The target was a bacterial DUF5615 domain-containing protein: MASFYANENFPLQVVEHLRALGHDVLTSHDAGQANQAIPDEEVLDYATNVGRIVVTLNRRDFILLHRRHPNHAGIVVCTVDADFSGQAQRVRDAVCAVEGMRSQLVRVNRPS

The starting binder was a nanobody, numbered here sequentially along its chain: EVQLVESGGGLVQAGGSLRLSCVASGITVSGRWMAWYRQPPGNERDWVATIGRRYINYADSVKGRFTVSRDNAKNTLYLQMNSLEPEDTATYYCWDLQNLIWGQGTLVTVSS

This is the structural model for those sequences.
Amino acid sequence: MASFYANENFPLQVVEHLRALGHDVLTSHDAGQANQAIPDEEVLDYATNVGRIVVTLNRRDFILLHRRHPNHAGIVVCTVDADFSGQAQRVRDAVCAVEGMRSQLVRVNRPS
Amino acid sequence: EVQLVESGGGLVQAGGSLRLSCVASGITVSGRWMAWYRQPPGNERDWVATIGRRYINYADSVKGRFTVSRDNAKNTLYLQMNSLEPEDTATYYCWDLQNLIWGQGTLVTVSS
Repeated sequence: MASFYANENFPLQVVEHLRALGHDVLTSHDAGQANQAIPDEEVLDYATNVGRIVVTLNRRDFILLHRRHPNHAGIVVCTVDADFSGQAQRVRDAVCAVEGMRSQLVRVNRPS
Repeated sequence: EVQLVESGGGLVQAGGSLRLSCVASGITVSGRWMAWYRQPPGNERDWVATIGRRYINYADSVKGRFTVSRDNAKNTLYLQMNSLEPEDTATYYCWDLQNLIWGQGTLVTVSS
């Protein structure tokens, strides 16, 4: 099972579903980083230092960060999706489809 | 086995200064994501400052008056508090953001 860091704007409902699937998810609130306006580069640095995959809705900025700083523990970029259970399952499936998330960025899109 | 021990609290007059220390064992403070929090009497814990590998930020209420720093040789995190006000009265806690471990706290009382 994978370990995640959910940045501040990631939906708590998806976090709860990921936890129900057996994943270890640390939120920005759990880490004492909520409401600090931490730059995305520092979010990635923190997650890397604690060995966690970033899960985020902030696709553009994290795709650019991946290109500039590829040595990280993994990034999952999601689109907004009201199907929280389905999004959690697709995150699980995307991570499981990769042989290790180190230095990888995977995309999880809402089904049409 | 990870321990954080705060010290340096005490009674100080408004306008005065104190330096708090957080001595760590079981971890190395150099480059580590750590924070200071405080708990005013009868209130919840409030964020004060965060220090990461290359990141430092402060709560608005203390910005310009408080400075976080490290002494790697002593494995110690510091909080320099200047221009103290009665509203700064609290128990101050050191927090290891990587293991999510709190220290025991040190009481600061600022008299008018």

All structures and effects on binding described here were predicted by computation, not measured.

The first variant put arginine in place of the binder's Leu97, in CDR3, and was predicted to be far inferior to the starting design. The leucine had rested against the target's Gln33 and Tyr46, with a backbone hydrogen bond to the latter. With arginine the complex could not be modelled reliably, perhaps because a long, charged side chain fitted poorly there.

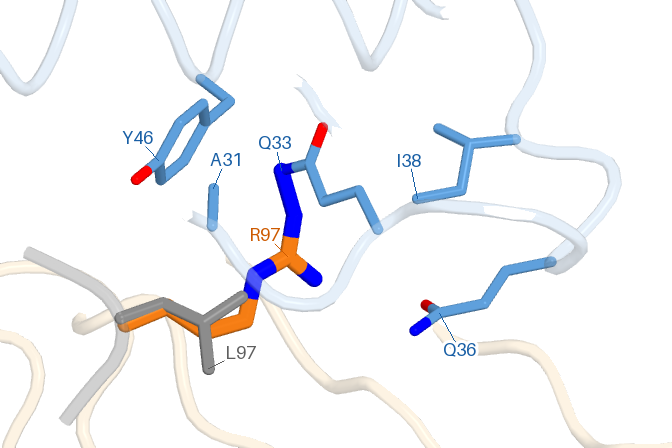
Arginine (new, orange) in place of Leu97 (old, gray), with the target's Gln33, Tyr46 and nearby residues in blue. Only one of the repeated predictions is pictured each time, with dashes for its possible hydrogen bonds; the discussion ignores those that don't recur across predictions.

With serine in place of Gly52, in CDR2, the predicted hold on the target was stronger. The glycine had made no consistent contact, whereas the serine just reached the target's Glu42, and the binder's Trp95 gained a hydrogen bond to the backbone of target Ala31. Either small change may have helped, and this variant became the current lead.

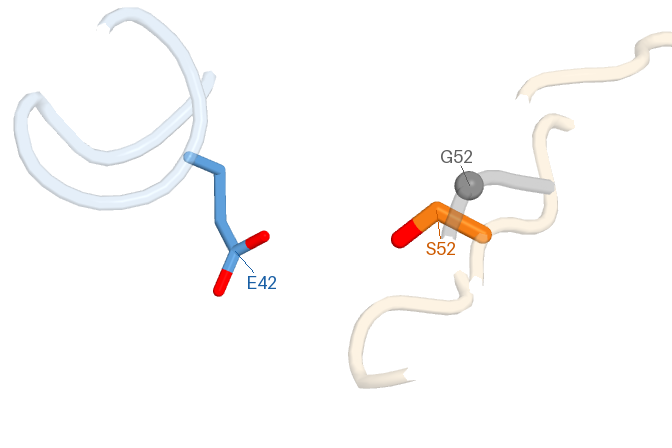
Serine in place of Gly52, with the target's Glu42.

Arginine in place of Tyr55, also in CDR2, was expected to decrease affinity sharply. The tyrosine had lain against the target's Ile38, Pro39 and Glu42, and the variant gave no trustworthy binding arrangement. A positive charge might seem suited to Glu42, but it apparently could not replace a ring on this partly nonpolar patch.

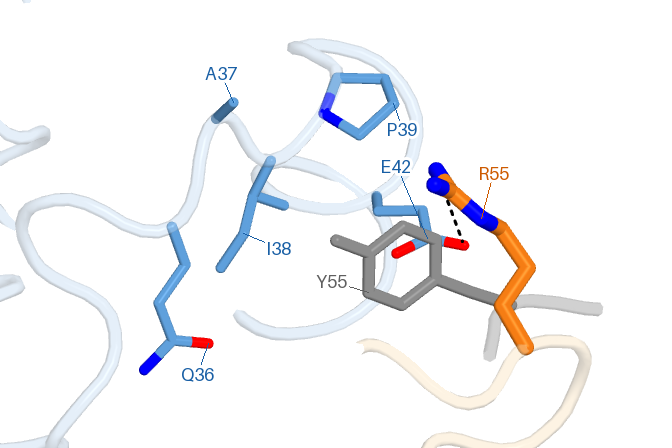
Arginine in place of Tyr55, with the target's Ile38, Pro39 and Glu42.

Isoleucine in place of Gln98, in CDR3, was computed to be beneficial. Glutamine had touched only the target's Val50, while isoleucine also reached Tyr46 and Asn49, plausibly a better match for this largely hydrophobic helix face. Meanwhile the binder's Trp95 traded its hydrogen bond for packing against target Ala31 and Gly32, and Leu97 left target Gln33. The swap was kept.

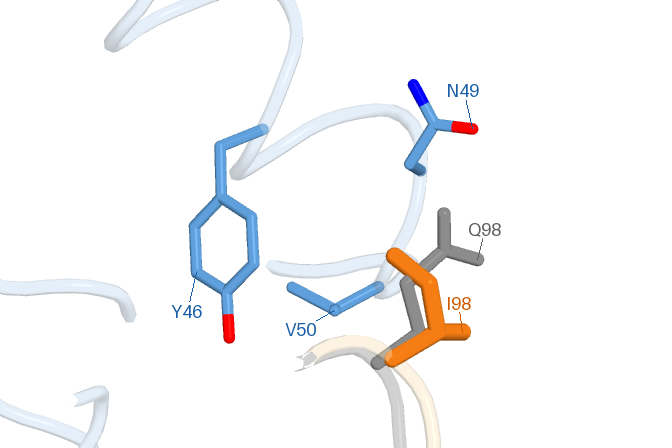
Isoleucine in place of Gln98, with the target's Tyr46, Asn49 and Val50.

Valine in place of Leu97 left a much weaker predicted binder than the current lead. Valine kept the backbone hydrogen bond to the target's Tyr46 and added packing against that residue and Gln33. However, the binder's Trp95 came away from target Ala31 and Gly32, and Ile98 from Asn49, so the branch close to the backbone may have unsettled the loop.

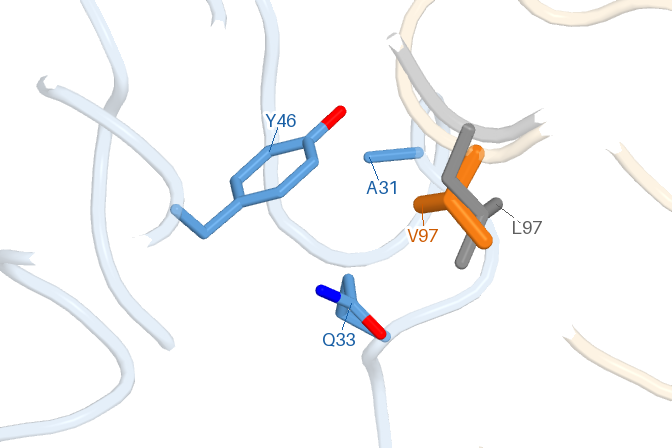
Valine in place of Leu97, with the target's Ala31, Gln33 and Tyr46.

With leucine in place of Ile98, the binder was expected to bind far less tightly. Both isomers touched the target's Tyr46, Asn49 and Val50. Elsewhere, the binder's Leu97 gained packing and Trp95 exchanged packing on target Ala31 for a hydrogen bond, while Trp33 lost target Gln33 and Tyr55 lost a hydrogen bond to the backbone of target Gln36. These mixed changes did not readily explain so large a drop, though side-chain shape seemed to matter.

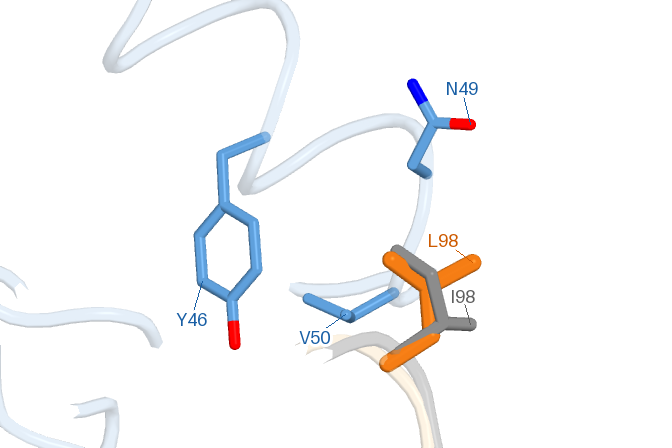
Leucine in place of Ile98, with the target's Tyr46, Asn49 and Val50.

Glutamate in place of Tyr55 made the binder far inferior to the current lead in the predictions. No dependable complex emerged to replace the tyrosine's packing and its hydrogen bond to target Gln36. The swap removed the ring and probably also set a negative charge beside the target's Glu42.

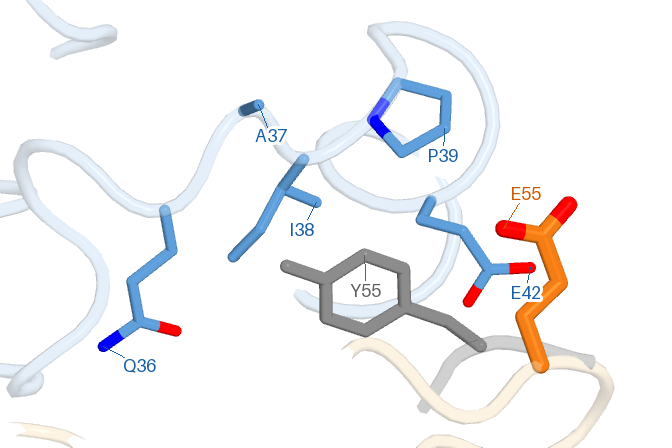
Glutamate in place of Tyr55, with the target's Gln36 to Pro39 and Glu42.

In the variant with glycine in place of Tyr55, the modelled hold was much weaker, and the binder's position on the target became uncertain. Glycine brought no charge, but left nothing to cover the target's Ile38, Pro39 and Glu42. Loss of the aromatic ring was thus the simplest explanation common to all three swaps at this position.

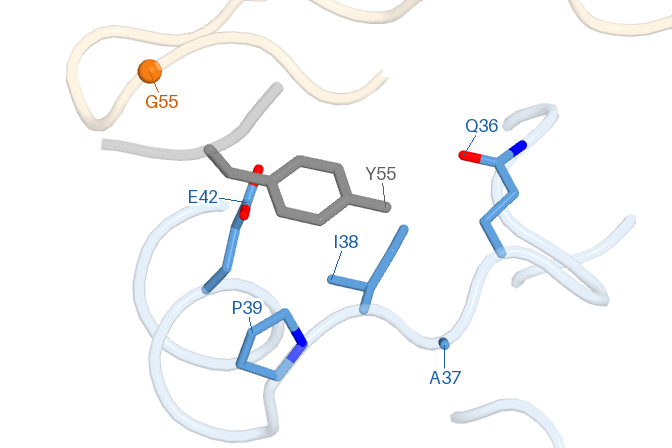
Glycine in place of Tyr55, with the target's Ile38, Pro39 and Glu42.

With arginine in place of Trp33, in CDR1, predicted affinity fell steeply. The tryptophan had packed against the target's Gln33, Glu42 and Tyr46 while hydrogen-bonding to Asp45, and without it no convincing complex was found. Arginine can pair with acids, but presumably could not reproduce the broad, rigid surface of the indole.

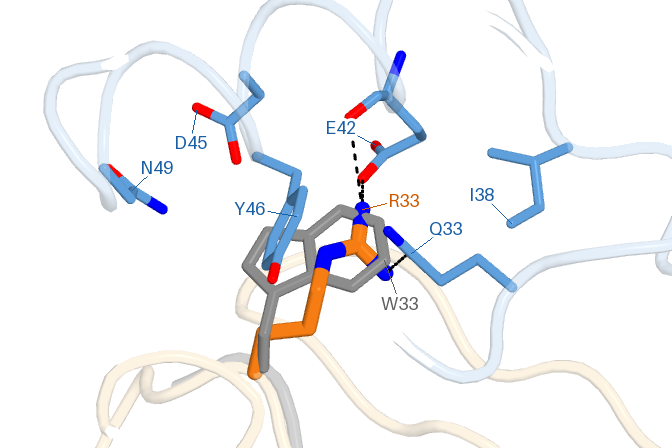
Arginine in place of Trp33, with the target's Gln33, Glu42, Asp45 and Tyr46.

Proline in place of Leu97 was predicted to benefit binding. The backbone hydrogen bond to the target's Tyr46 survived, necessarily through the carbonyl since proline has no amide hydrogen, and the ring added packing on that tyrosine. The binder's Trp47 and Trp95 gained hydrogen bonds to target Gln36 and the Ala31 backbone, respectively, although Trp95 left Gly32 and Ile98 left Asn49. Since valine had also touched Tyr46, proline's advantage may have lain in restraining the loop. This variant became the current lead.

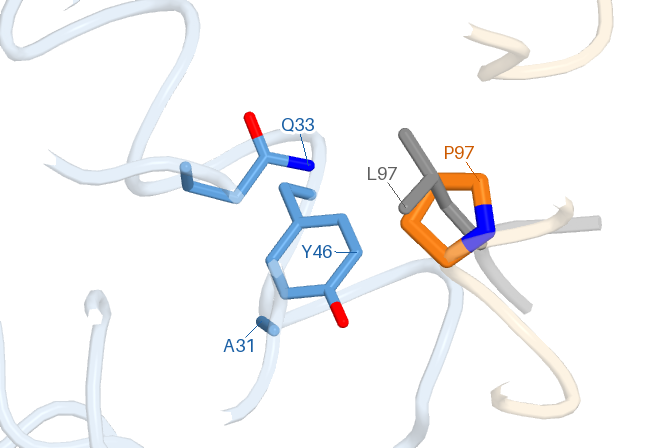
Proline in place of Leu97, with the target's Ala31, Gln33 and Tyr46.

Swapping in tyrosine in place of Asn57, in CDR2, gave a stronger predicted binder. Asparagine had hydrogen-bonded to the backbone of the target's Gln36, whereas tyrosine lay on Ile38 and Pro39 and hydrogen-bonded to Glu42. The binder's Tyr55 gave up its contacts with target Gln36, Ile38 and Pro39, and Ser52 gained a hydrogen bond to Glu42. The new ring had taken over the nonpolar patch, perhaps covering it better, and was carried forward.

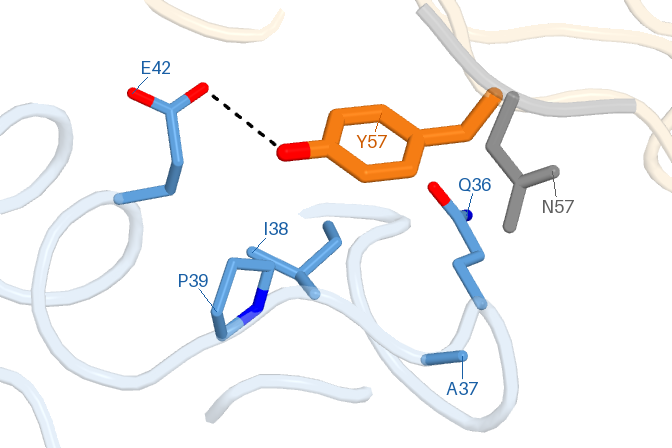
Tyrosine in place of Asn57, with the target's Gln36, Ile38, Pro39 and Glu42.

With tryptophan in place of Tyr55, the binder was expected to bind less tightly. Both rings packed against the target's Glu42, so the contacts offered no explanation. The penalty was milder than for the earlier, nonaromatic replacements, consistent with a site that preferred a ring of tyrosine's size.

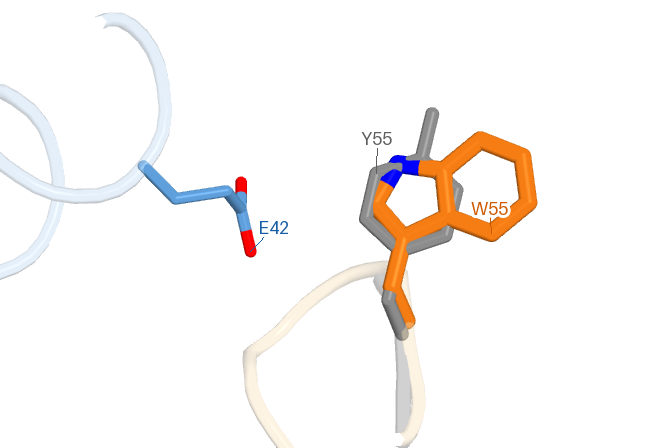
Tryptophan in place of Tyr55, with the target's Glu42.

Leucine in place of Tyr57 produced a variant predicted to be far inferior to the current lead, with no reliably defined binding mode. Tyrosine had covered the target's Ile38 and Pro39 and bonded to Glu42. Hydrophobicity alone apparently was not enough, as leucine offered neither a flat ring nor the hydrogen bonding of the original asparagine.

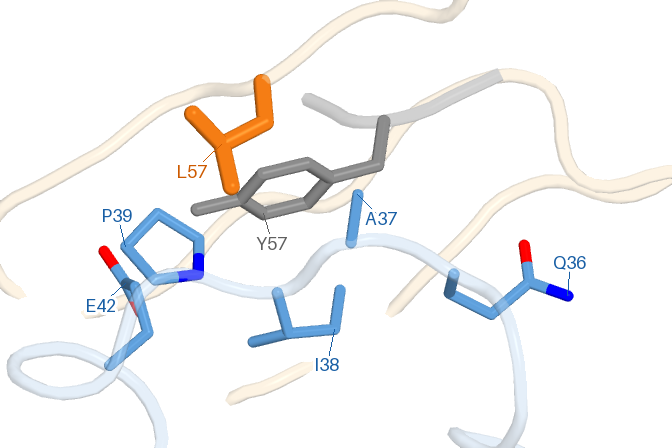
Leucine in place of Tyr57, with the target's Ile38, Pro39 and Glu42.

With phenylalanine in place of Tyr57, the predicted hold was essentially unchanged. The ring stayed on the target's Pro39 but lost Ile38 and the hydrogen bond to Glu42, while the binder's Arg54 gained packing on target Glu41. This suggested that the ring mattered more than its hydroxyl. The current lead retained tyrosine.

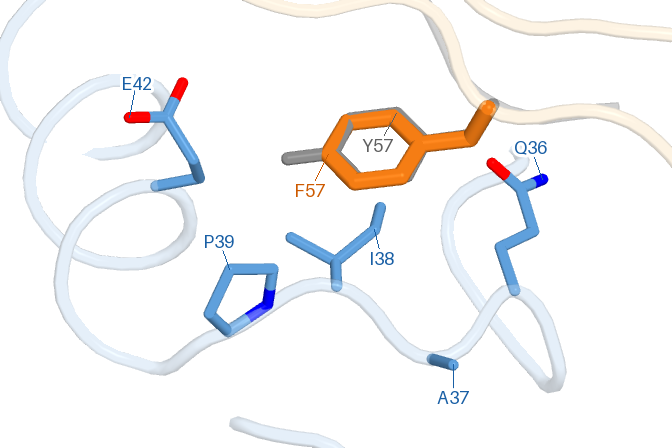
Phenylalanine in place of Tyr57, with the target's Ile38, Pro39 and Glu42.

Restoring glutamine in place of Ile98 was expected to reduce affinity greatly. Isoleucine had packed against the target's Tyr46 and Val50, and without it the binder could not be placed with assurance. The starting design had accommodated glutamine, so the intervening swaps may have made the interface more dependent on isoleucine.

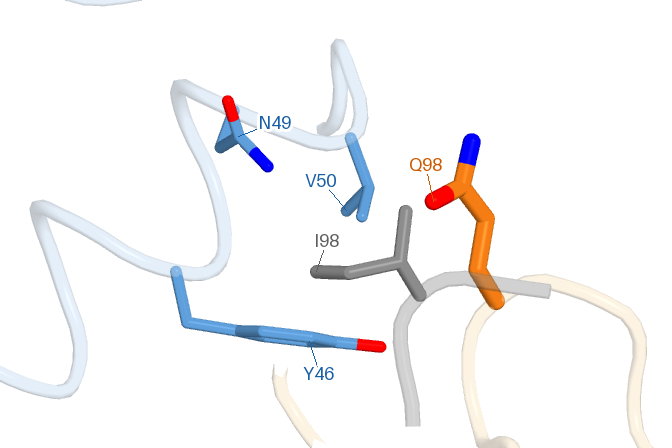
Glutamine in place of Ile98, with the target's Tyr46, Asn49 and Val50.

Valine in place of Leu100, in CDR3, was computed to be highly detrimental and yielded no credible complex. The leucine had only grazed the target's Leu26, Asp30, Ala31 and Tyr46. Such light contacts hardly accounted for the effect, though leucine may have filled a gap or supported the loop.

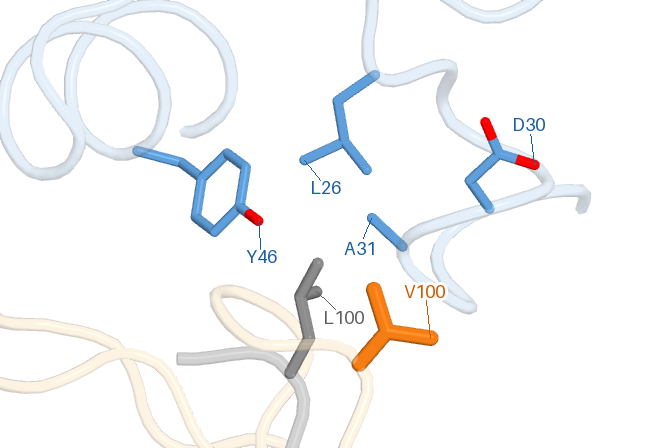
Valine in place of Leu100, with the target's Leu26, Asp30, Ala31 and Tyr46.

The best design overall carried Ser52, Tyr57, Pro97 and Ile98. Its interface was modelled with confidence, and it was predicted to bind far better than the starting nanobody.

Its sequence was: EVQLVESGGGLVQAGGSLRLSCVASGITVSGRWMAWYRQPPGNERDWVATISRRYIYYADSVKGRFTVSRDNAKNTLYLQMNSLEPEDTATYYCWDPINLIWGQGTLVTVSS

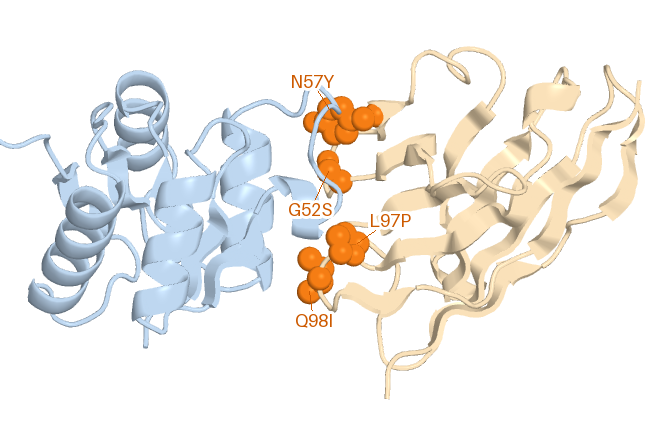
The final complex, with the target pale blue, the binder pale orange and the side chains that differ from the start as orange spheres.

Against this target, the predictions favored aromatic rings at three binder positions: tryptophan at 33 against the target's Glu42, Asp45 and Tyr46, tyrosine at 55 against Glu42, and tyrosine or phenylalanine at 57 over Pro39. Around the target's Tyr46 and Val50 they favored a precisely shaped, nonpolar CDR3, with proline at 97, isoleucine at 98 and leucine at 100. A small serine at 52 supplied a hydrogen bond to target Glu42. The binder's Arg53 and Arg54 formed salt bridges to target Asp45 and Glu41, and its Tyr37, Trp47, Thr50 and Trp95 hydrogen-bonded to the target loop from Ala31 to Gln36, though none of these six positions was varied.

The predictions argued against putting charges at the packing positions 33, 55 and 97, however acidic the nearby target surface, and against removing the rings or enlarging the one at 55. They also disfavored seemingly conservative exchanges among leucine, isoleucine and valine in CDR3, where shape appeared to count as much as hydrophobicity.